The target is a PTS EIIA type-4 domain-containing protein from Bacillota.

Target sequence: MKYLLLVSHGGFAEGLKTSLAMFVGEKSERVLAIGLKDGESSTNFGKRFKESLSKFSTDDTFVVLGDIIGGSPLTTVCNLLAESGRADSLILGGMNLPLAINVVLQMDDLPAAKLAEIAITEGRNALKRMELTASDDDDEDEEI

Starting antibody Fv, numbered sequentially along each chain: VH: QITLKESGPTLVKPTQTLTLTCTFSGFSLTEIMLKASWIRQPPGKALEWLASIDHVGNKYYNPSLKSRLTVTKDTSKNQVVLTMTNMDPVDTATYYCARIYPLIMDYWGQGTLVTVSS VL: DIQMTQSPSSLSTSVGDRVTITCRASQDVYKQLAWYQQKPGKAPKLLIYDATKLQSGVASRFSGSGSGTDFTFTISSLQPEDVATYFCQQELETPLTFGQGTKLEIK

Structure prediction before any mutation:
Amino acid sequence: MKYLLLVSHGGFAEGLKTSLAMFVGEKSERVLAIGLKDGESSTNFGKRFKESLSKFSTDDTFVVLGDIIGGSPLTTVCNLLAESGRADSLILGGMNLPLAINVVLQMDDLPAAKLAEIAITEGRNALKRMELTASDDDDEDEEI
Amino acid sequence: QITLKESGPTLVKPTQTLTLTCTFSGFSLTEIMLKASWIRQPPGKALEWLASIDHVGNKYYNPSLKSRLTVTKDTSKNQVVLTMTNMDPVDTATYYCARIYPLIMDYWGQGTLVTVSS
Amino acid sequence: DIQMTQSPSSLSTSVGDRVTITCRASQDVYKQLAWYQQKPGKAPKLLIYDATKLQSGVASRFSGSGSGTDFTFTISSLQPEDVATYFCQQELETPLTFGQGTKLEIK
Repeated sequence: MKYLLLVSHGGFAEGLKTSLAMFVGEKSERVLAIGLKDGESSTNFGKRFKESLSKFSTDDTFVVLGDIIGGSPLTTVCNLLAESGRADSLILGGMNLPLAINVVLQMDDLPAAKLAEIAITEGRNALKRMELTASDDDDEDEEI
Repeated sequence: QITLKESGPTLVKPTQTLTLTCTFSGFSLTEIMLKASWIRQPPGKALEWLASIDHVGNKYYNPSLKSRLTVTKDTSKNQVVLTMTNMDPVDTATYYCARIYPLIMDYWGQGTLVTVSS
Repeated sequence: DIQMTQSPSSLSTSVGDRVTITCRASQDVYKQLAWYQQKPGKAPKLLIYDATKLQSGVASRFSGSGSGTDFTFTISSLQPEDVATYFCQQELETPLTFGQGTKLEIK
């Protein structure tokens, strides 16, 4: 079975999981979250993740979303997944709620490369300046 | 009850600009993951997607028509507006609005026939 | 752009018959395919999404199958109210594209 694994500094991954559950219904059961606690060593964090991972079969696969590429939580998780025979897991950084929603809704239906392309595009498109006035002056060209 | 209703002119002369409005009822254009879309169907022909606008205002256009199309929204009126310039008789079609939510196009308006002729 | 090609373009058959309509994509669309019913003078109605999933409130005699480039829509036992045009749509990428439709009539 394929799961979505959220990884962060602090409580961001757990918070994102709770927000994600508001949009994806029963698919939220496929979502796991783990965060490095304030003051926690990478070694202790790794032990907590290993314990969680041991509850899954070798046939279970993961899509991994991290808060920051190069951060120790994501690096630790990726190293442990590789050690478990999952070195080909899809890994995305800079996670936000729209990106995570798109991953959960489509990860069973799309291969990794196409899933990454779509999720990153939607996640980036969600980052917009909102103006509180009625002036919606958009002459943007949506061409890529 | 969710409904979409297209409004605007039914007869347009060649070279004129068409402006169509879609009014949503029973659902807000501010709903997260919502896109509003415009689709047309010439008599006896296939449906053609024209444009979409998402809940944060990103605009998506059919590349073959992009230079002629503008899509905007007014969230206070729960309306989406399509503007299409330089109308030609080949643009005669029924114009529909539809919603995509969160990823499926589940509700369509009744459509409005726009005839382009002298 | 992803072209969607349907066959047959029209079909005339009897109440109770099994109806099969096919849709071919010009490139891989995975399972990102929808089927619609459009009755004369009416807006399209979504029947099937994600190639195989039945939309809420749609009769169980309708079904979809396939993935990749080749898709099939089936009515297991044709009913009089099923007279309509049926078409597929890919939802993988813009521009969103539709099949030309299959007009279904009763003999």

Every structure and every judgement of binding below comes from computation rather than measurement.

## Trial 1: light E93S

With light E93S, interaction with the target is predicted to be essentially unaffected. In the starting design, this CDR-L3 glutamate forms a salt bridge with target K114, whereas the short, neutral serine makes no lasting contact. The charge pair therefore seems to contribute little. The starting design remains the reference, the best design so far, on which each trial is built.

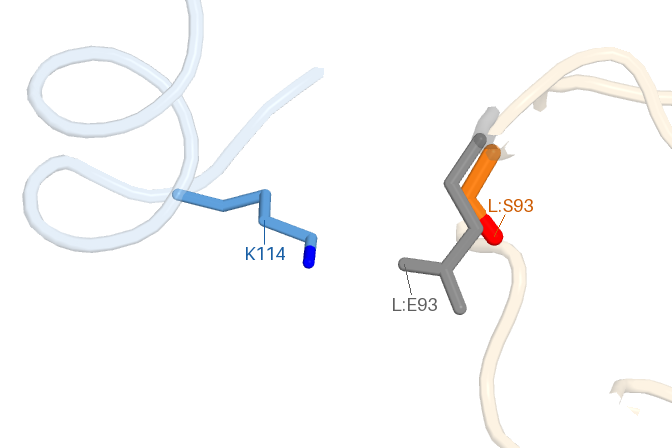
Light E93S near target K114, with the old side chain in gray, the new one in orange and the target residue in blue. The close-ups each come from a single predicted structure, whose polar contacts are dashed; only those that persist from model to model count as bonds in the text.

## Trial 2: light L92W

Against the reference, the light L92W variant loses heavily on predicted affinity. The CDR-L3 leucine rests against target K114, but with tryptophan there the binder cannot be placed reliably. Both side chains are hydrophobic, so the likely difficulty is the size and rigidity of the indole ring. Leucine is retained.

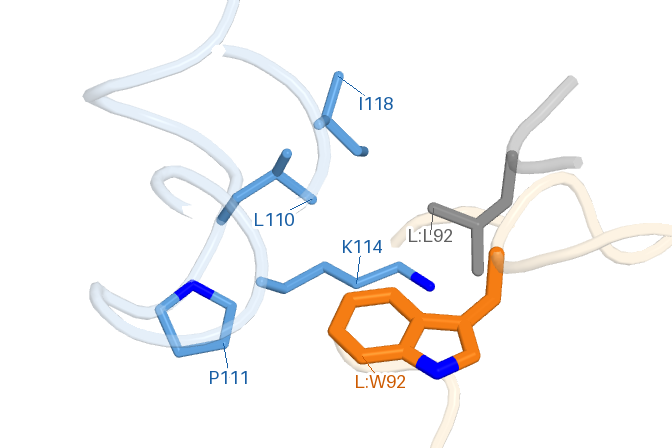
Light L92W with target L110, P111, K114 and I118.

## Trial 3: heavy L103T

As modelled, the heavy L103T variant engages the target far less strongly than the reference does, and it is discarded. The CDR-H3 leucine lies against L105 and Q106 on a target helix, while threonine gives no dependable binding arrangement. A shorter, polar side chain probably cannot cover this surface as leucine does.

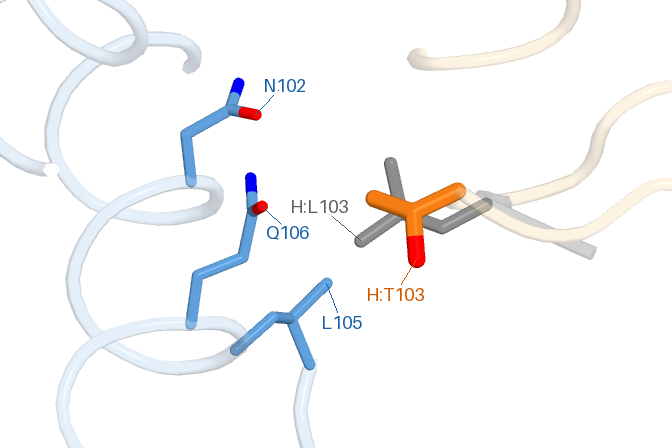
Heavy L103T with target N102, L105 and Q106.

## Trial 4: heavy N58L

If the binder is given heavy N58L, it is expected to bind the target much worse. The CDR-H2 asparagine hydrogen-bonds to the backbone of target N125 and to target K128, against which it also packs. Leucine is roughly similar in shape, but its side chain can form neither bond, which may explain why the modelled complex becomes uncertain. Asparagine stays.

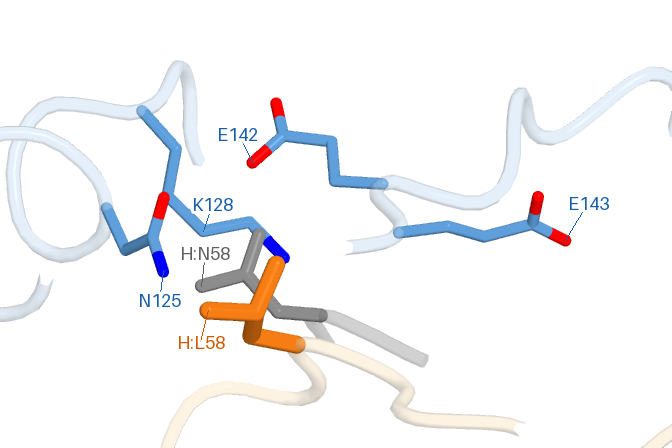
Heavy N58L with target N125, K128, E142 and E143.

## Trial 5: heavy K59A

Following heavy K59A, the complex is predicted to be about equally stable. The CDR-H2 lysine leans on target E142, and alanine finds no regular partner. The binder also shifts, and light Y30 loses contact with target K114. Neither contact appears essential, but the mutation offers no gain and is not kept.

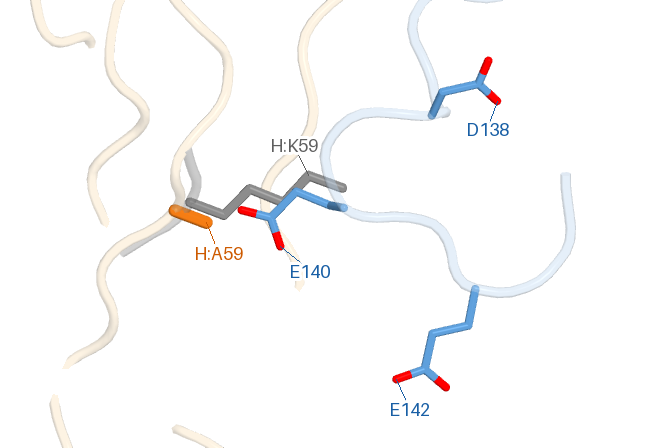
Heavy K59A with target D138, E140 and E142.

## Trial 6: heavy K35R

The computed verdict on heavy K35R is essentially unchanged binding. Both lysine and arginine at this CDR-H1 position form a salt bridge with target E122, suggesting that either positive group serves. Elsewhere, light K53 is no longer close to the similarly charged target K27, without evident benefit. The reference keeps lysine.

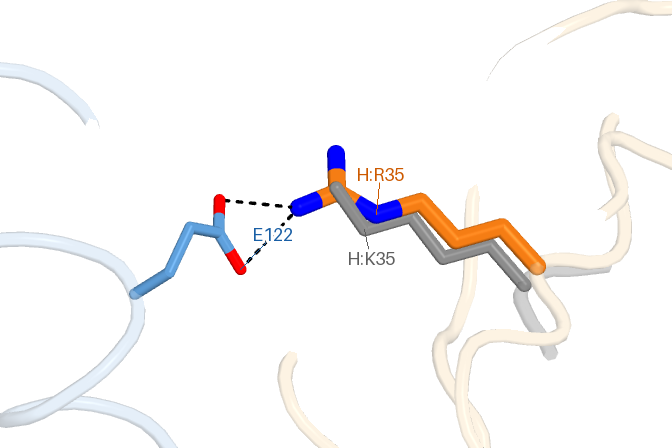
Heavy K35R with target E122.

## Trial 7: heavy N58D

With heavy N58D, interaction with the target is predicted to be strongly disfavoured, and the mutation is dropped. The hydrogen bonds to target N125 and K128 give way to a poorly defined complex. Aspartate preserves the outline of asparagine, but lacks its side-chain hydrogen-bond donor and adds negative charge near an acidic target loop. Taken with the leucine result, this suggests that the amide itself matters.

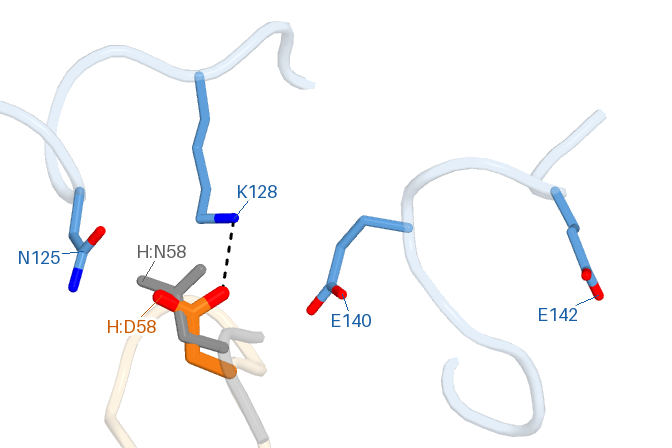
Heavy N58D with target N125, K128, E140 and E142.

## Trial 8: heavy H55W

Against the reference, the heavy H55W variant wins on predicted affinity. The CDR-H2 histidine has no consistent target contact, whereas tryptophan reaches target P98 and A126. Its larger ring plausibly fills unused space against these nonpolar residues.

Other contacts change too. Heavy T75 gains hydrogen bonding to target D136, heavy D74 comes near the negative charge of that same residue, and heavy Y60 loses its hydrogen bond to target N125. The benefit may thus extend beyond local packing. This variant becomes the reference.

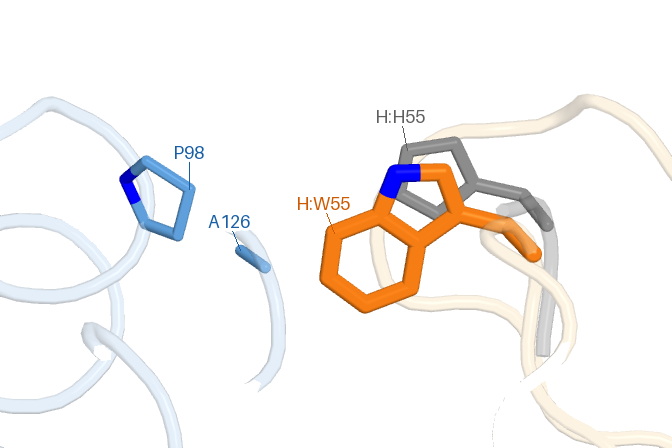
Heavy H55W with target P98 and A126.

## Trial 9: heavy L103S

The heavy L103S variant is predicted to engage the target far less strongly than the new reference. Where leucine covers target L105 and Q106, serine leaves the binder without a reliable placement. Threonine behaves likewise, which points to a need for nonpolar bulk at this position. Leucine is kept.

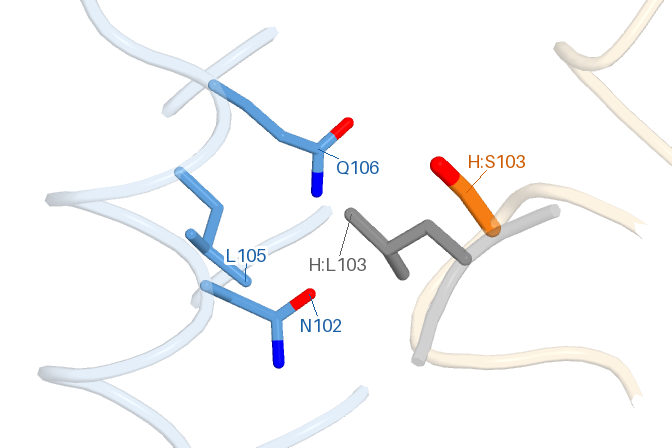
Heavy L103S with target N102, L105 and Q106.

## Trial 10: heavy I32A

Given heavy I32A, the binder is expected to bind the target better. Alanine preserves the contact that the CDR-H1 isoleucine makes with target F23. In addition, heavy M33 now reaches target P98, light K31 meets target D109, and light Q32 regains its starting hydrogen bond to target Q106, although the salt bridge from light E93 to target K114 is lost. The smaller side chain may let the surrounding loops settle closer. The mutation is carried forward, making heavy H55W+I32A the reference.

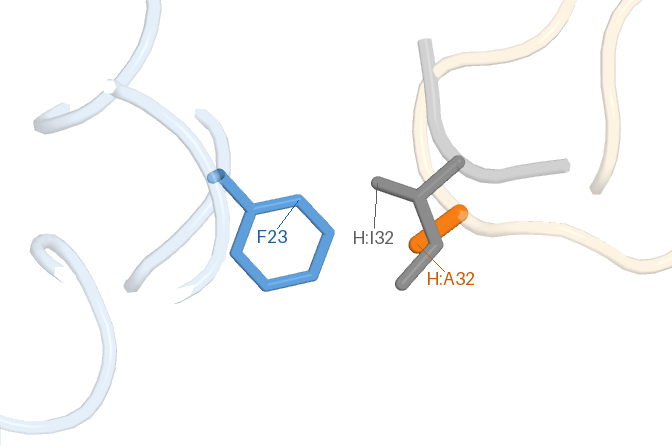
Heavy I32A with target F23.

## Trial 11: heavy Y60L

Following heavy Y60L, the modelled complex is about as stable as before. In the reference, this CDR-H2 tyrosine only grazes target N125, so little is probably sacrificed when leucine makes no persistent contact. Heavy T75 also loses its hydrogen bond and packing with target D136, at no clear cost. The reference stands.

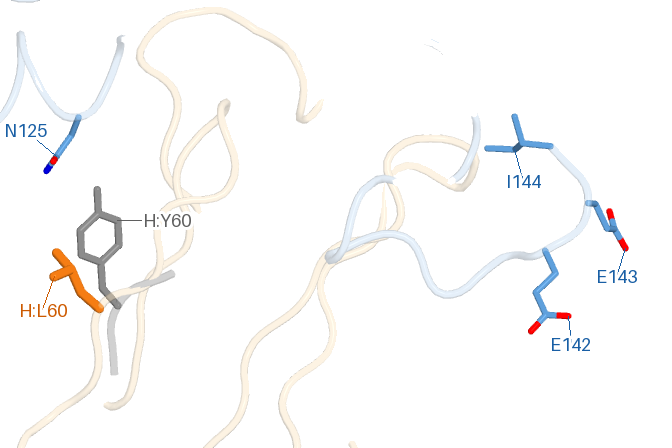
Heavy Y60L with target N125, E142, E143 and I144.

## Trial 12: heavy Y60H

For heavy Y60H, the prediction is little change in binding. Histidine trades the faint contact with target N125 for equally faint ones with target E143 and I144. Neither ring seems to bear much of the interaction, and tyrosine remains.

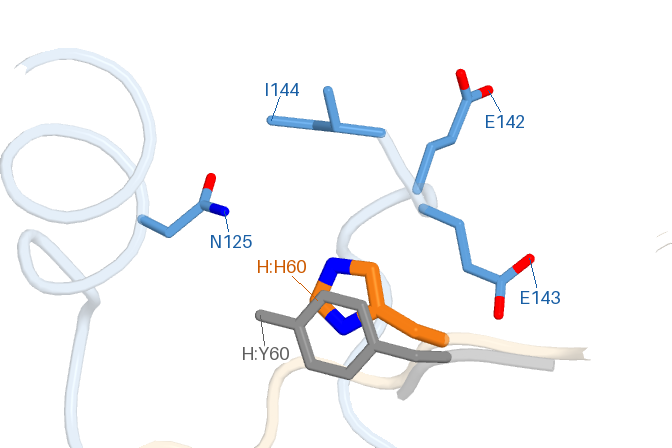
Heavy Y60H with target N125, E142, E143 and I144.

## Trial 13: light L92W

When light L92W is added to heavy H55W+I32A, predicted interaction with the target is again strongly disfavoured. Replacing the leucine that lies against target K114 once more yields no trustworthy arrangement. The heavy-chain mutations apparently make no room for tryptophan here, and it is set aside.

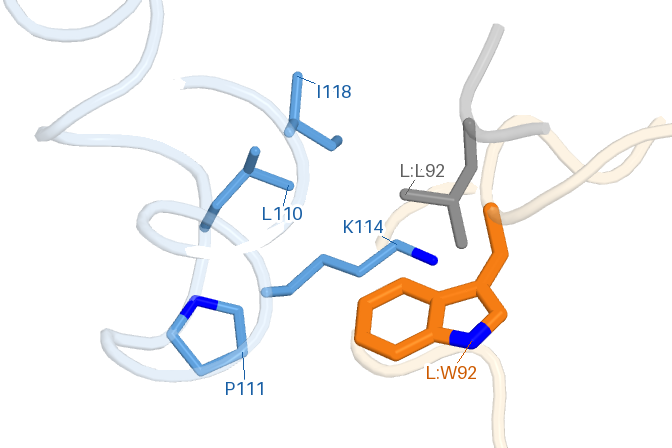
Light L92W with target L110, P111, K114 and I118.

## Trial 14: light T94S

Against the reference, the light T94S variant roughly ties on predicted affinity and is not adopted. Neither residue at this CDR-L3 position holds a target contact, so the threonine methyl group appears dispensable. Heavy T75 again loses its hydrogen bond and packing with target D136, which suggests that these are peripheral.

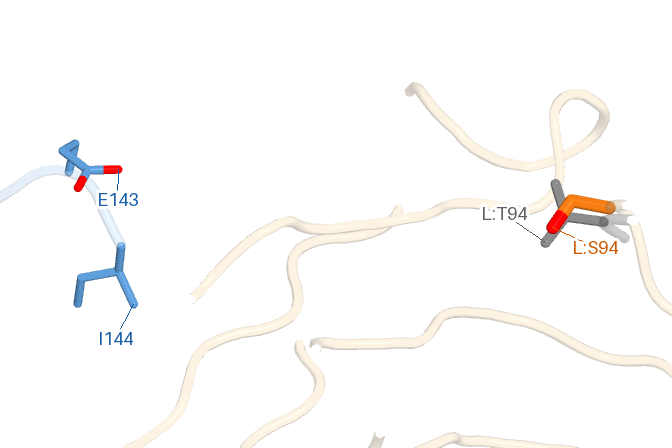
Light T94S with target E143 and I144.

## Trial 15: heavy Y60R

As computed, the heavy Y60R variant engages the target about as strongly as the reference does. In place of a glancing contact with target N125, arginine lies against target E142 and forms a salt bridge with it. The cost of displacing water and ordering a target loop may offset the attraction. The reference is unchanged.

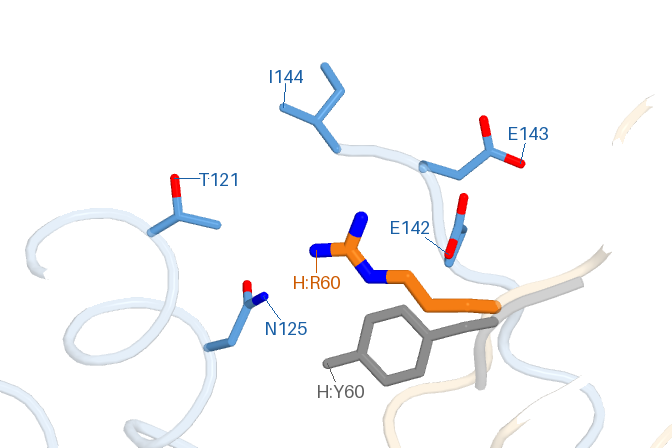
Heavy Y60R with target T121, N125, E142, E143 and I144.

## Trial 16: heavy Y60A

If the binder carries heavy Y60A, it is expected to bind the target much as before. Alanine brushes target I144 instead of target N125, while heavy K66 gains packing and a salt bridge with target E143. Since leucine, histidine, arginine and alanine all fare about as well as tyrosine, the position appears permissive. Tyrosine is retained.

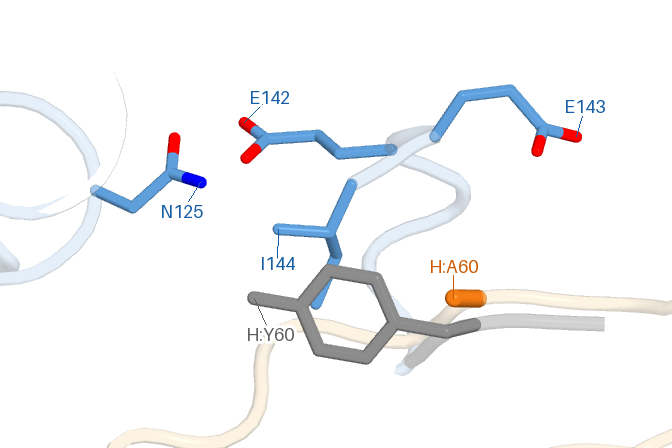
Heavy Y60A with target N125, E142, E143 and I144.

## Trial 17: light E91R

Following light E91R, the complex is predicted to be more stable, and the mutation is kept. The CDR-L3 glutamate has no sustained target contact, and arginine only just reaches target Q106, so direct contacts do not explain the gain. Reversing the charge may suit a site that includes acidic residues such as target D109 and E122, but this remains conjecture.

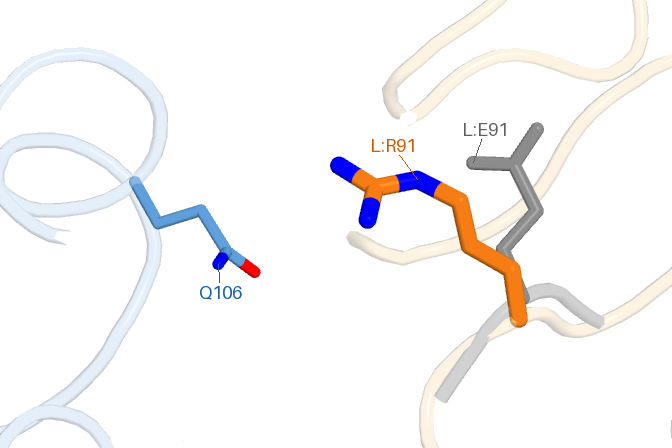
Light E91R with target Q106.

## The final design and the target's preferences

The best design overall combines heavy H55W+I32A with light E91R. Its predicted binding is far better than that of the starting design, and its interface is modelled with moderate confidence.

Final sequence: VH: QITLKESGPTLVKPTQTLTLTCTFSGFSLTEAMLKASWIRQPPGKALEWLASIDWVGNKYYNPSLKSRLTVTKDTSKNQVVLTMTNMDPVDTATYYCARIYPLIMDYWGQGTLVTVSS VL: DIQMTQSPSSLSTSVGDRVTITCRASQDVYKQLAWYQQKPGKAPKLLIYDATKLQSGVASRFSGSGSGTDFTFTISSLQPEDVATYFCQQRLETPLTFGQGTKLEIK

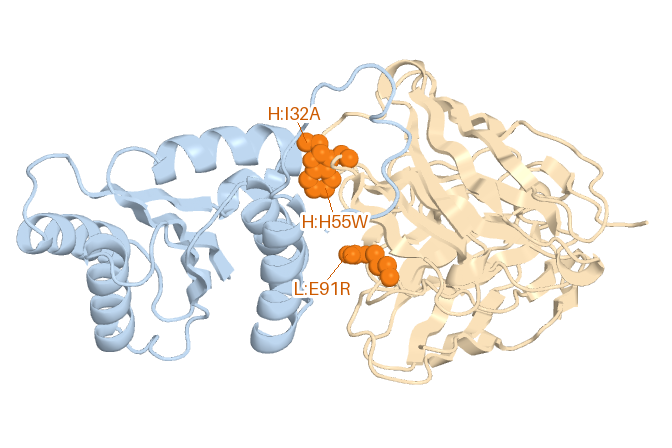
The whole final complex, with the target in pale blue, the binder in pale orange and the side chains that differ from the start as orange spheres.

The predictions favour an interface resting on heavy L103 against target L105 and Q106, the amide of heavy N58 bonded to target N125 and K128, and light L92 against target K114. They argue against small polar residues at heavy 103, leucine or aspartate at heavy 58, and tryptophan at light 92.

Around these positions, they favour a large aromatic residue at heavy 55 to reach target P98 and A126, a small one at heavy 32 beside target F23, and arginine over glutamate at light 91. Either lysine or arginine at heavy 35 pairs with target E122. Heavy M33, heavy P102, light Y30 and light Q32 also contact the target, although no trial tests their importance. Heavy 59 and 60 and light 93 and 94 tolerate the substitutions tried, even when a salt bridge is made or broken. On the whole, the predictions favour well-sized nonpolar side chains and an intact hydrogen-bonding amide over additional charge pairs at the periphery.